User: The target is the protein component of Escherichia coli ribonuclease P: MVKLAFPRELRLLTPSQFTFVFQQPQRAGTPQITILGRLNSLGHPRIGLTVAKKNVRRAHERNRIKRLTRESFRLRQHELPAMDFVVVAKKGVADLDNRALSEALEKLWRRHCRLARGP

The starting minibinder is: QLERISKEEFLAFTEPALAVARRQLEKKGLPSKGFLRFARKKLNSALEKALKNGEEDKLESIFIETQIAVIAMVFDMQ

Here is the predicted structure of the unmutated complex.
Amino acid sequence: MVKLAFPRELRLLTPSQFTFVFQQPQRAGTPQITILGRLNSLGHPRIGLTVAKKNVRRAHERNRIKRLTRESFRLRQHELPAMDFVVVAKKGVADLDNRALSEALEKLWRRHCRLARGP
Amino acid sequence: QLERISKEEFLAFTEPALAVARRQLEKKGLPSKGFLRFARKKLNSALEKALKNGEEDKLESIFIETQIAVIAMVFDMQ
């Protein structure tokens, strides 16, 4: 049985790793969240996110959004394509409660899976 | 946890980020010169503000947040 750990190798850590995704992004989004993705050569997905203070003023809300986003990725890591993902939190994201945020993220992960499979 | 970067690295990462924004604008058939001047100023101002506020230990997150804001504006353009 595969473990659902979240080690550093699953994380984007440097500006260059974020720039890589932005060069040729696959996109899926809602008004509150966009997930950008780009195929990598690692055989597993990675995730990068920051939540800007200009979009989410309160620190505990930024932490909630980060926690729920990382959890949704961690639980799906073995189902996701081998892509580097950047999660972009937009204005209004903090207005989503935990259920709504989790459902939005699940929808976006499924969309990326469909897009990566091709037409 | 992002890897920490120096002021010099922040400046060096600026040019690849602007090159990506240029490429994305060109794919849309949009002029890039004015926007890239704005984006460079936005990144430089973020660095200057961070240094003034004693936030050198957060330059990596400041860069990435600003870069994300810049690219999001490009994606929203018609």

How does it sit?

Advisor: The binder's third helix lays F63, I64, I68 and I71 across a nonpolar patch formed by target P15, F18, F22 and V88, while binder Q67 hydrogen-bonds to target T19. The first helix adds contacts through F13, V20 and Q24, and E3 in the opening loop forms a salt bridge with target R8. All structures here are modelled, and all effects on binding are predicted by scoring them rather than measured.

User: With that as the template, how does a trial of Q1W, Q24Y, Q67Y and F75Y fare?

Advisor: It is a far poorer predicted binder. Binder Y24 trades glutamine's hydrogen bonds to the backbone of target F22 and Q23 for one to target R27. Y67 keeps the bond to target T19, but Y75 loses target P25 and W1 finds no stable partner. The binder shifts, breaking the E3 salt bridge. The added bulk may be responsible, though no single substitution can be blamed.

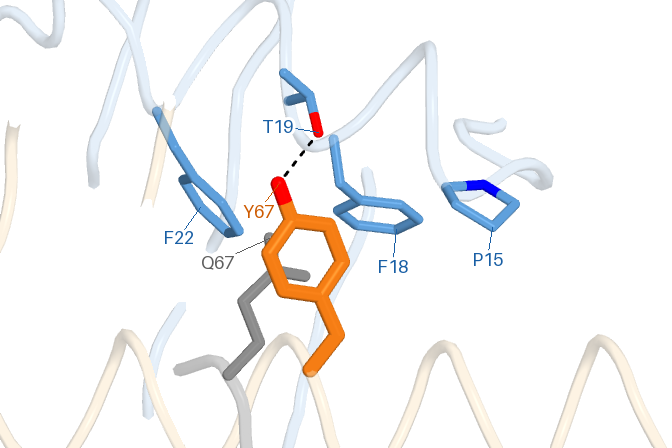
Q67Y beside target P15, F18, T19 and F22, with the old side chain gray, the new one orange and target residues blue. Here and below, any dashes link polar atoms that lie close in one sampled model; the text follows the consensus of the predictions, so the two can differ.

User: What about E3P?

Advisor: It is level with the template by the score. Proline still touches target L13 but gives up the backbone hydrogen bond to it and the salt bridge to target R8. Those bonds seem dispensable, or are offset by new ones from binder Q1 and Q67. E3 stays.

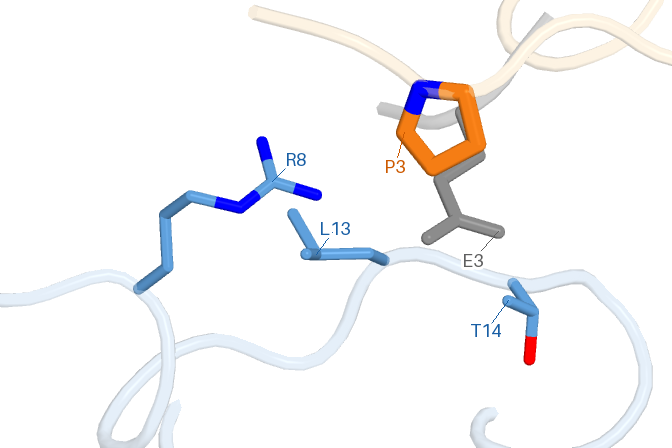
E3P with target R8, L13 and T14.

User: And E3N, R23V, Q24L and Q67F together?

Advisor: That variant is far inferior by the score and is dropped. It removes the side chains of binder E3, Q24 and Q67, which made polar bonds to the target, and of R23, which had no lasting contact. The binder can no longer be placed reliably, so there are no new contacts to interpret.

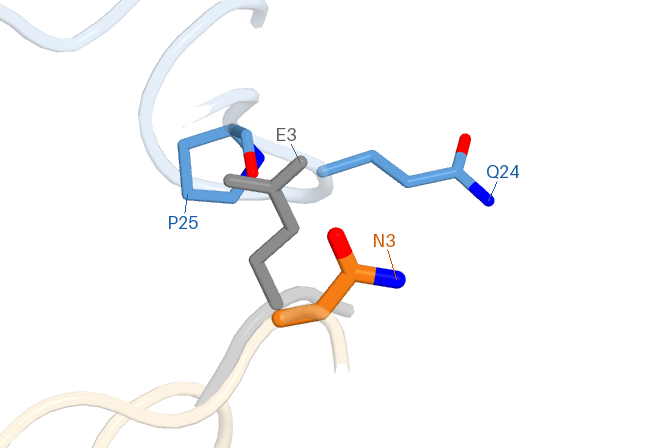
E3N near target Q24 and P25, with the old binder overlaid on the new pose.

User: What does K27M do?

Advisor: Predicted binding is about the same, and the template stands. Lysine only grazes target Q23 and Q24, and methionine holds on to nothing there, suggesting a peripheral position.

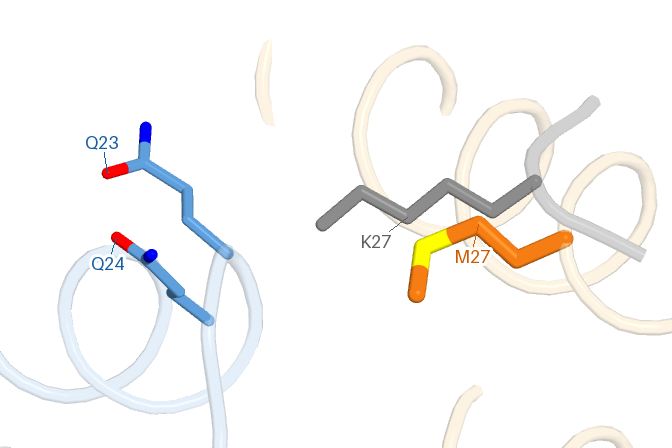
K27M with target Q23 and Q24.

User: How about F13H?

Advisor: This is a better predicted binder and becomes the template. Histidine, in the first helix, rests against target P15 just as phenylalanine did, so the contacts do not explain the gain. A smaller, more polar ring may suit a partly exposed site.

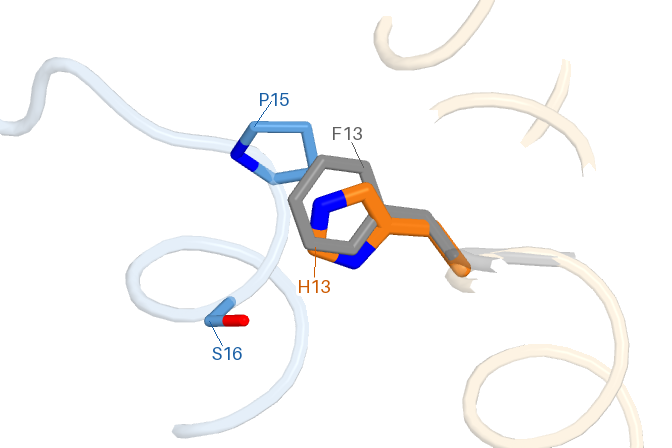
F13H with target P15 and S16.

User: What comes of Q1L, K27F, I64L and E65V?

Advisor: They give a much poorer predicted binder and are not kept. Binder Q1, K27 and E65 only brushed the target, whereas I64 sat against target P15 and F18. Reshaping that central contact or making the rim greasier could hurt, but the new pose is too uncertain to tell.

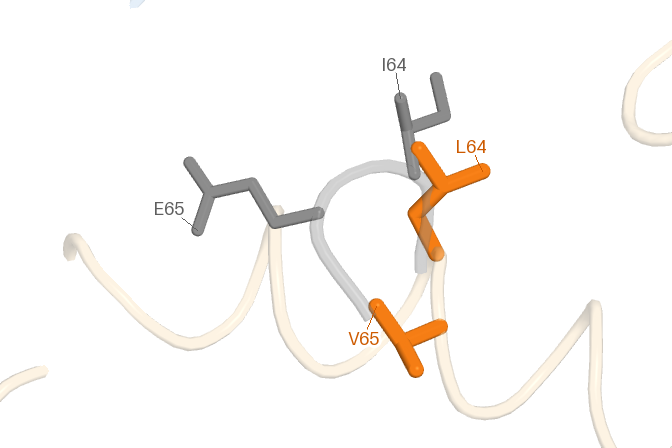
I64L and E65V, with the old binder overlaid on the new pose and no target residue near enough to draw.

User: And a trial of E3P, Q67M, I68A and I71M?

Advisor: By the score it is inferior, so the template is unchanged. Binder P3 loses the bonds to target R8 and L13, and M67 loses the bond to target T19. A68 touches target T50 but gives up isoleucine's contacts with target F22 and V88, while M71 stays on F22. Alanine may leave that hydrophobic patch underfilled, although its effect is not isolated.

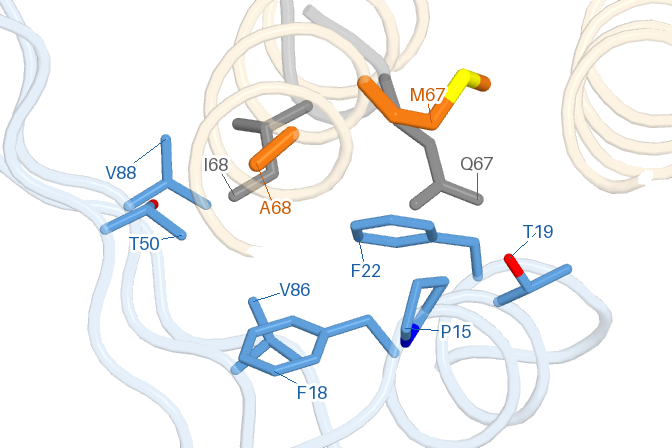
I68A and Q67M among target P15, F18, T19, F22, T50 and V88.

User: What about A17T, E60N, I68T and I71M?

Advisor: This set is superior by the score, and all four substitutions enter the template. Binder N60 hydrogen-bonds to the backbone of target L13, where glutamate had no stable contact. T68, branched like isoleucine, retains target F22 and V88 and adds target T50. M71 still meets target F22, and T17 now skims target T19. Binder E3 loses its backbone bond to target L13, so N60 may be taking over that role, but the credit belongs to the group.

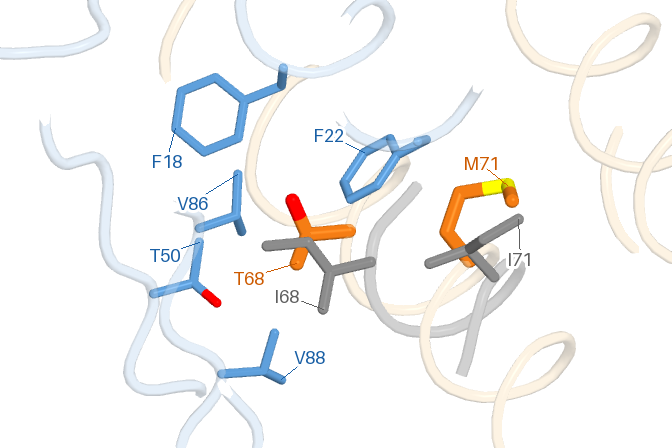
I68T and I71M with target F18, F22, T50, V86 and V88.

User: How does E3P fare on this template?

Advisor: Again it is neither a better nor a poorer predicted binder, and E3 remains. Proline keeps the contact with target L13 and loses the salt bridge, while binder Q1 gains hydrogen bonds to target R8 and R11. The loop appears to have interchangeable ways of attaching.

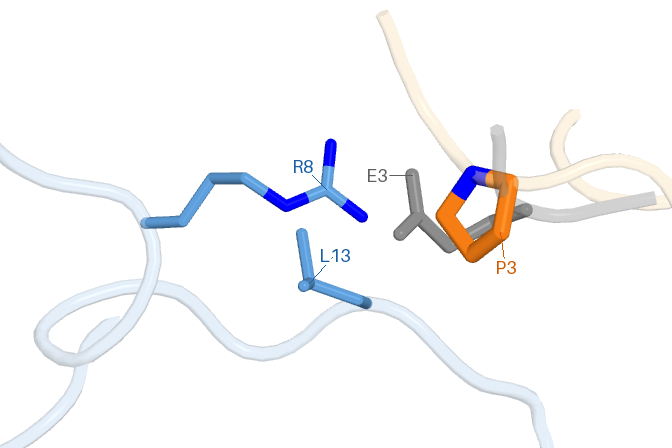
E3P with target R8 and L13.

User: And V20N?

Advisor: The two are comparable by the score, so V20 stays. Asparagine preserves valine's contacts with target F22 and Q23 and adds a hydrogen bond to the backbone of target T19. Meanwhile binder Q24 loses its bond to target F22, so the gain and loss may cancel.

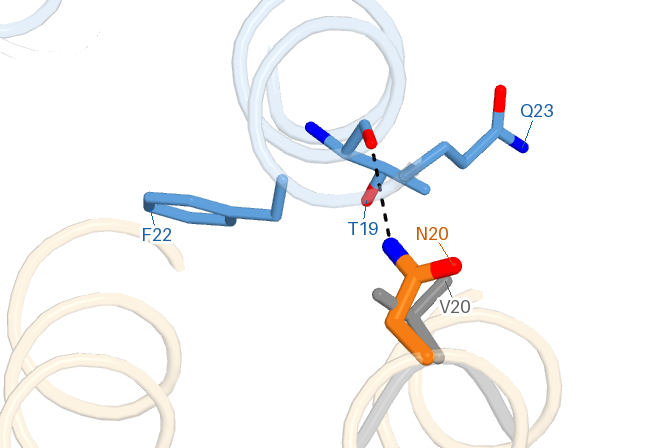
V20N with target T19, F22 and Q23.

User: What happens with L2D, H13T, K27Q and Q67L?

Advisor: The result is a poorer predicted binder and is set aside. Binder D2 forms salt bridges with target R8 and R11, where leucine hardly reached. However, T13 nearly loses target P15, and L67 keeps target F22 but loses both P15 and the bond to target T19. Q27 drops a faint contact with target Q23. New charge pairs on a loop apparently cannot make up for losses along the helices.

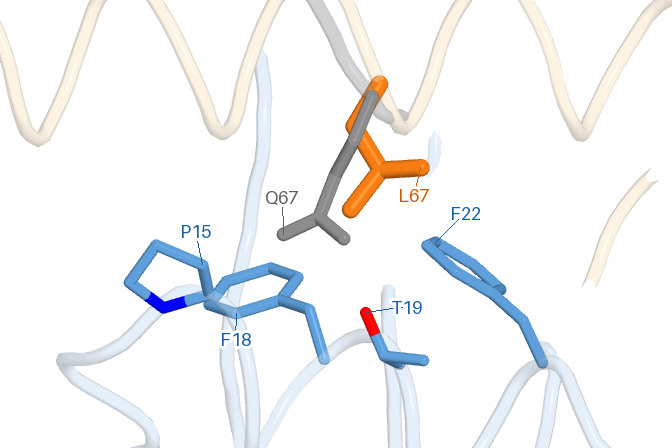
Q67L with target P15, F18, T19 and F22.

User: What about Q67M alone?

Advisor: It roughly ties with the template by the score, and Q67 is retained. Methionine cannot reproduce the hydrogen bond to target T19, but it lies along target P15, F18, T19 and F22. Broader nonpolar contact plausibly compensates, which suggests that this bond is replaceable.

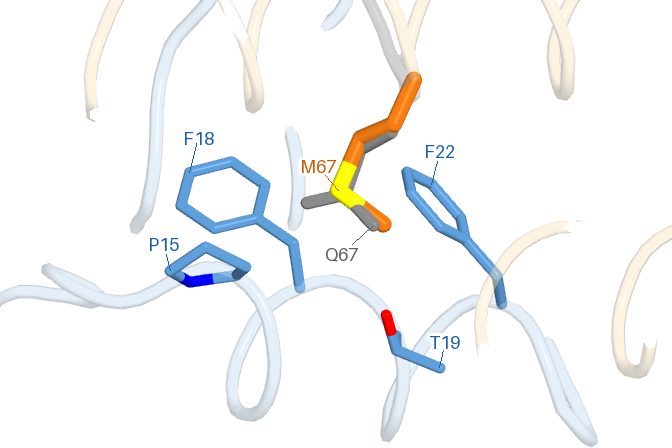
Q67M with target P15, F18, T19 and F22.

User: How does A72M do?

Advisor: It is a slightly better predicted binder and is carried forward. Alanine, in the third helix, scarcely reaches target V88, while methionine settles against both T34 and V88 on the target's strands. The longer, flexible side chain probably fills spare room there.

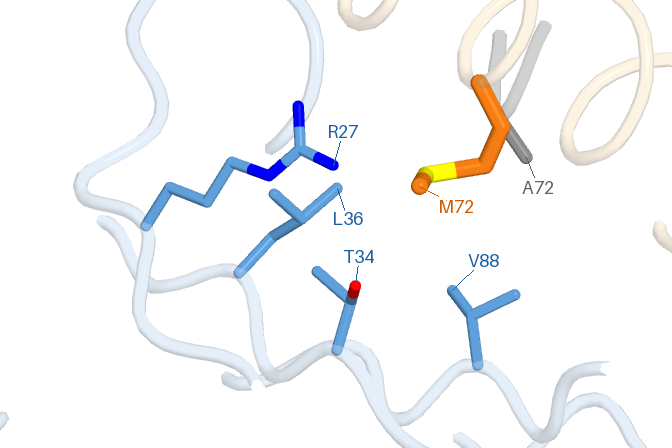
A72M with target R27, T34, L36 and V88.

User: And H13L?

Advisor: Predicted binding is essentially unchanged, so H13 stays. Leucine covers target P15 as histidine does. That argues against polarity as the reason histidine outranked phenylalanine, and smaller size is the likelier explanation.

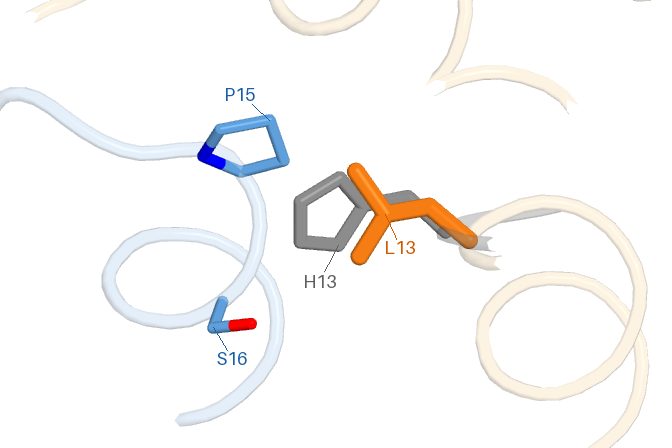
H13L with target P15 and S16.

User: Which design ranks highest overall?

Advisor: The one carrying F13H, A17T, E60N, I68T, I71M and A72M, a far better predicted binder than the start, with a confidently modelled interface: QLERISKEEFLAHTEPTLAVARRQLEKKGLPSKGFLRFARKKLNSALEKALKNGEEDKLNSIFIETQTAVMMMVFDMQ

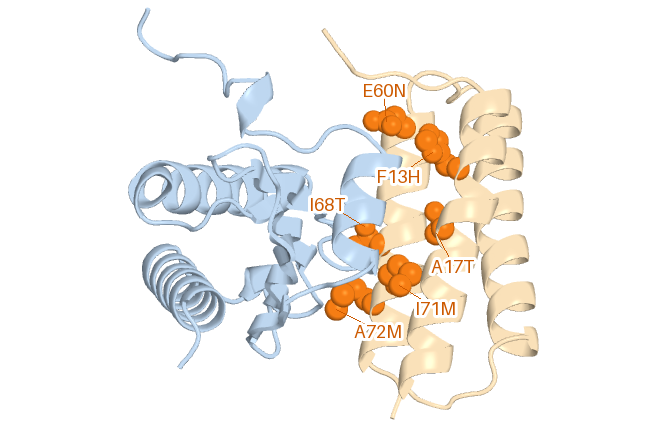
The whole final complex, with the target pale blue, the binder pale orange and side chains that differ from the start as orange spheres.

User: So what does this target want from a binder?

Advisor: The predictions favor a helix that covers target P15, F18, F22 and V88 with mostly nonpolar side chains, here binder F63, I64, T68, M71, M72 and F75. A long side chain at binder position 72 helps a little, and position 68 seems to need enough bulk to reach target F22 and V88. At position 13, histidine or leucine is preferred to phenylalanine, while position 67 accepts glutamine or methionine.

Around that core, the favored design uses polar residues: binder Q24 and N60 bond to the target's backbone, and D76 pairs with target R27, though none is tested alone. Binder positions 3, 20 and 27 tolerate the single substitutions tried.

The predictions disfavor combinations that replace both binder Q24 and Q67 with aromatic or hydrophobic residues, alter I64 while making the rim greasy, or thin the contacts with target P15 and F22. Each warning rests on grouped substitutions, so it applies to the combination more firmly than to any one residue.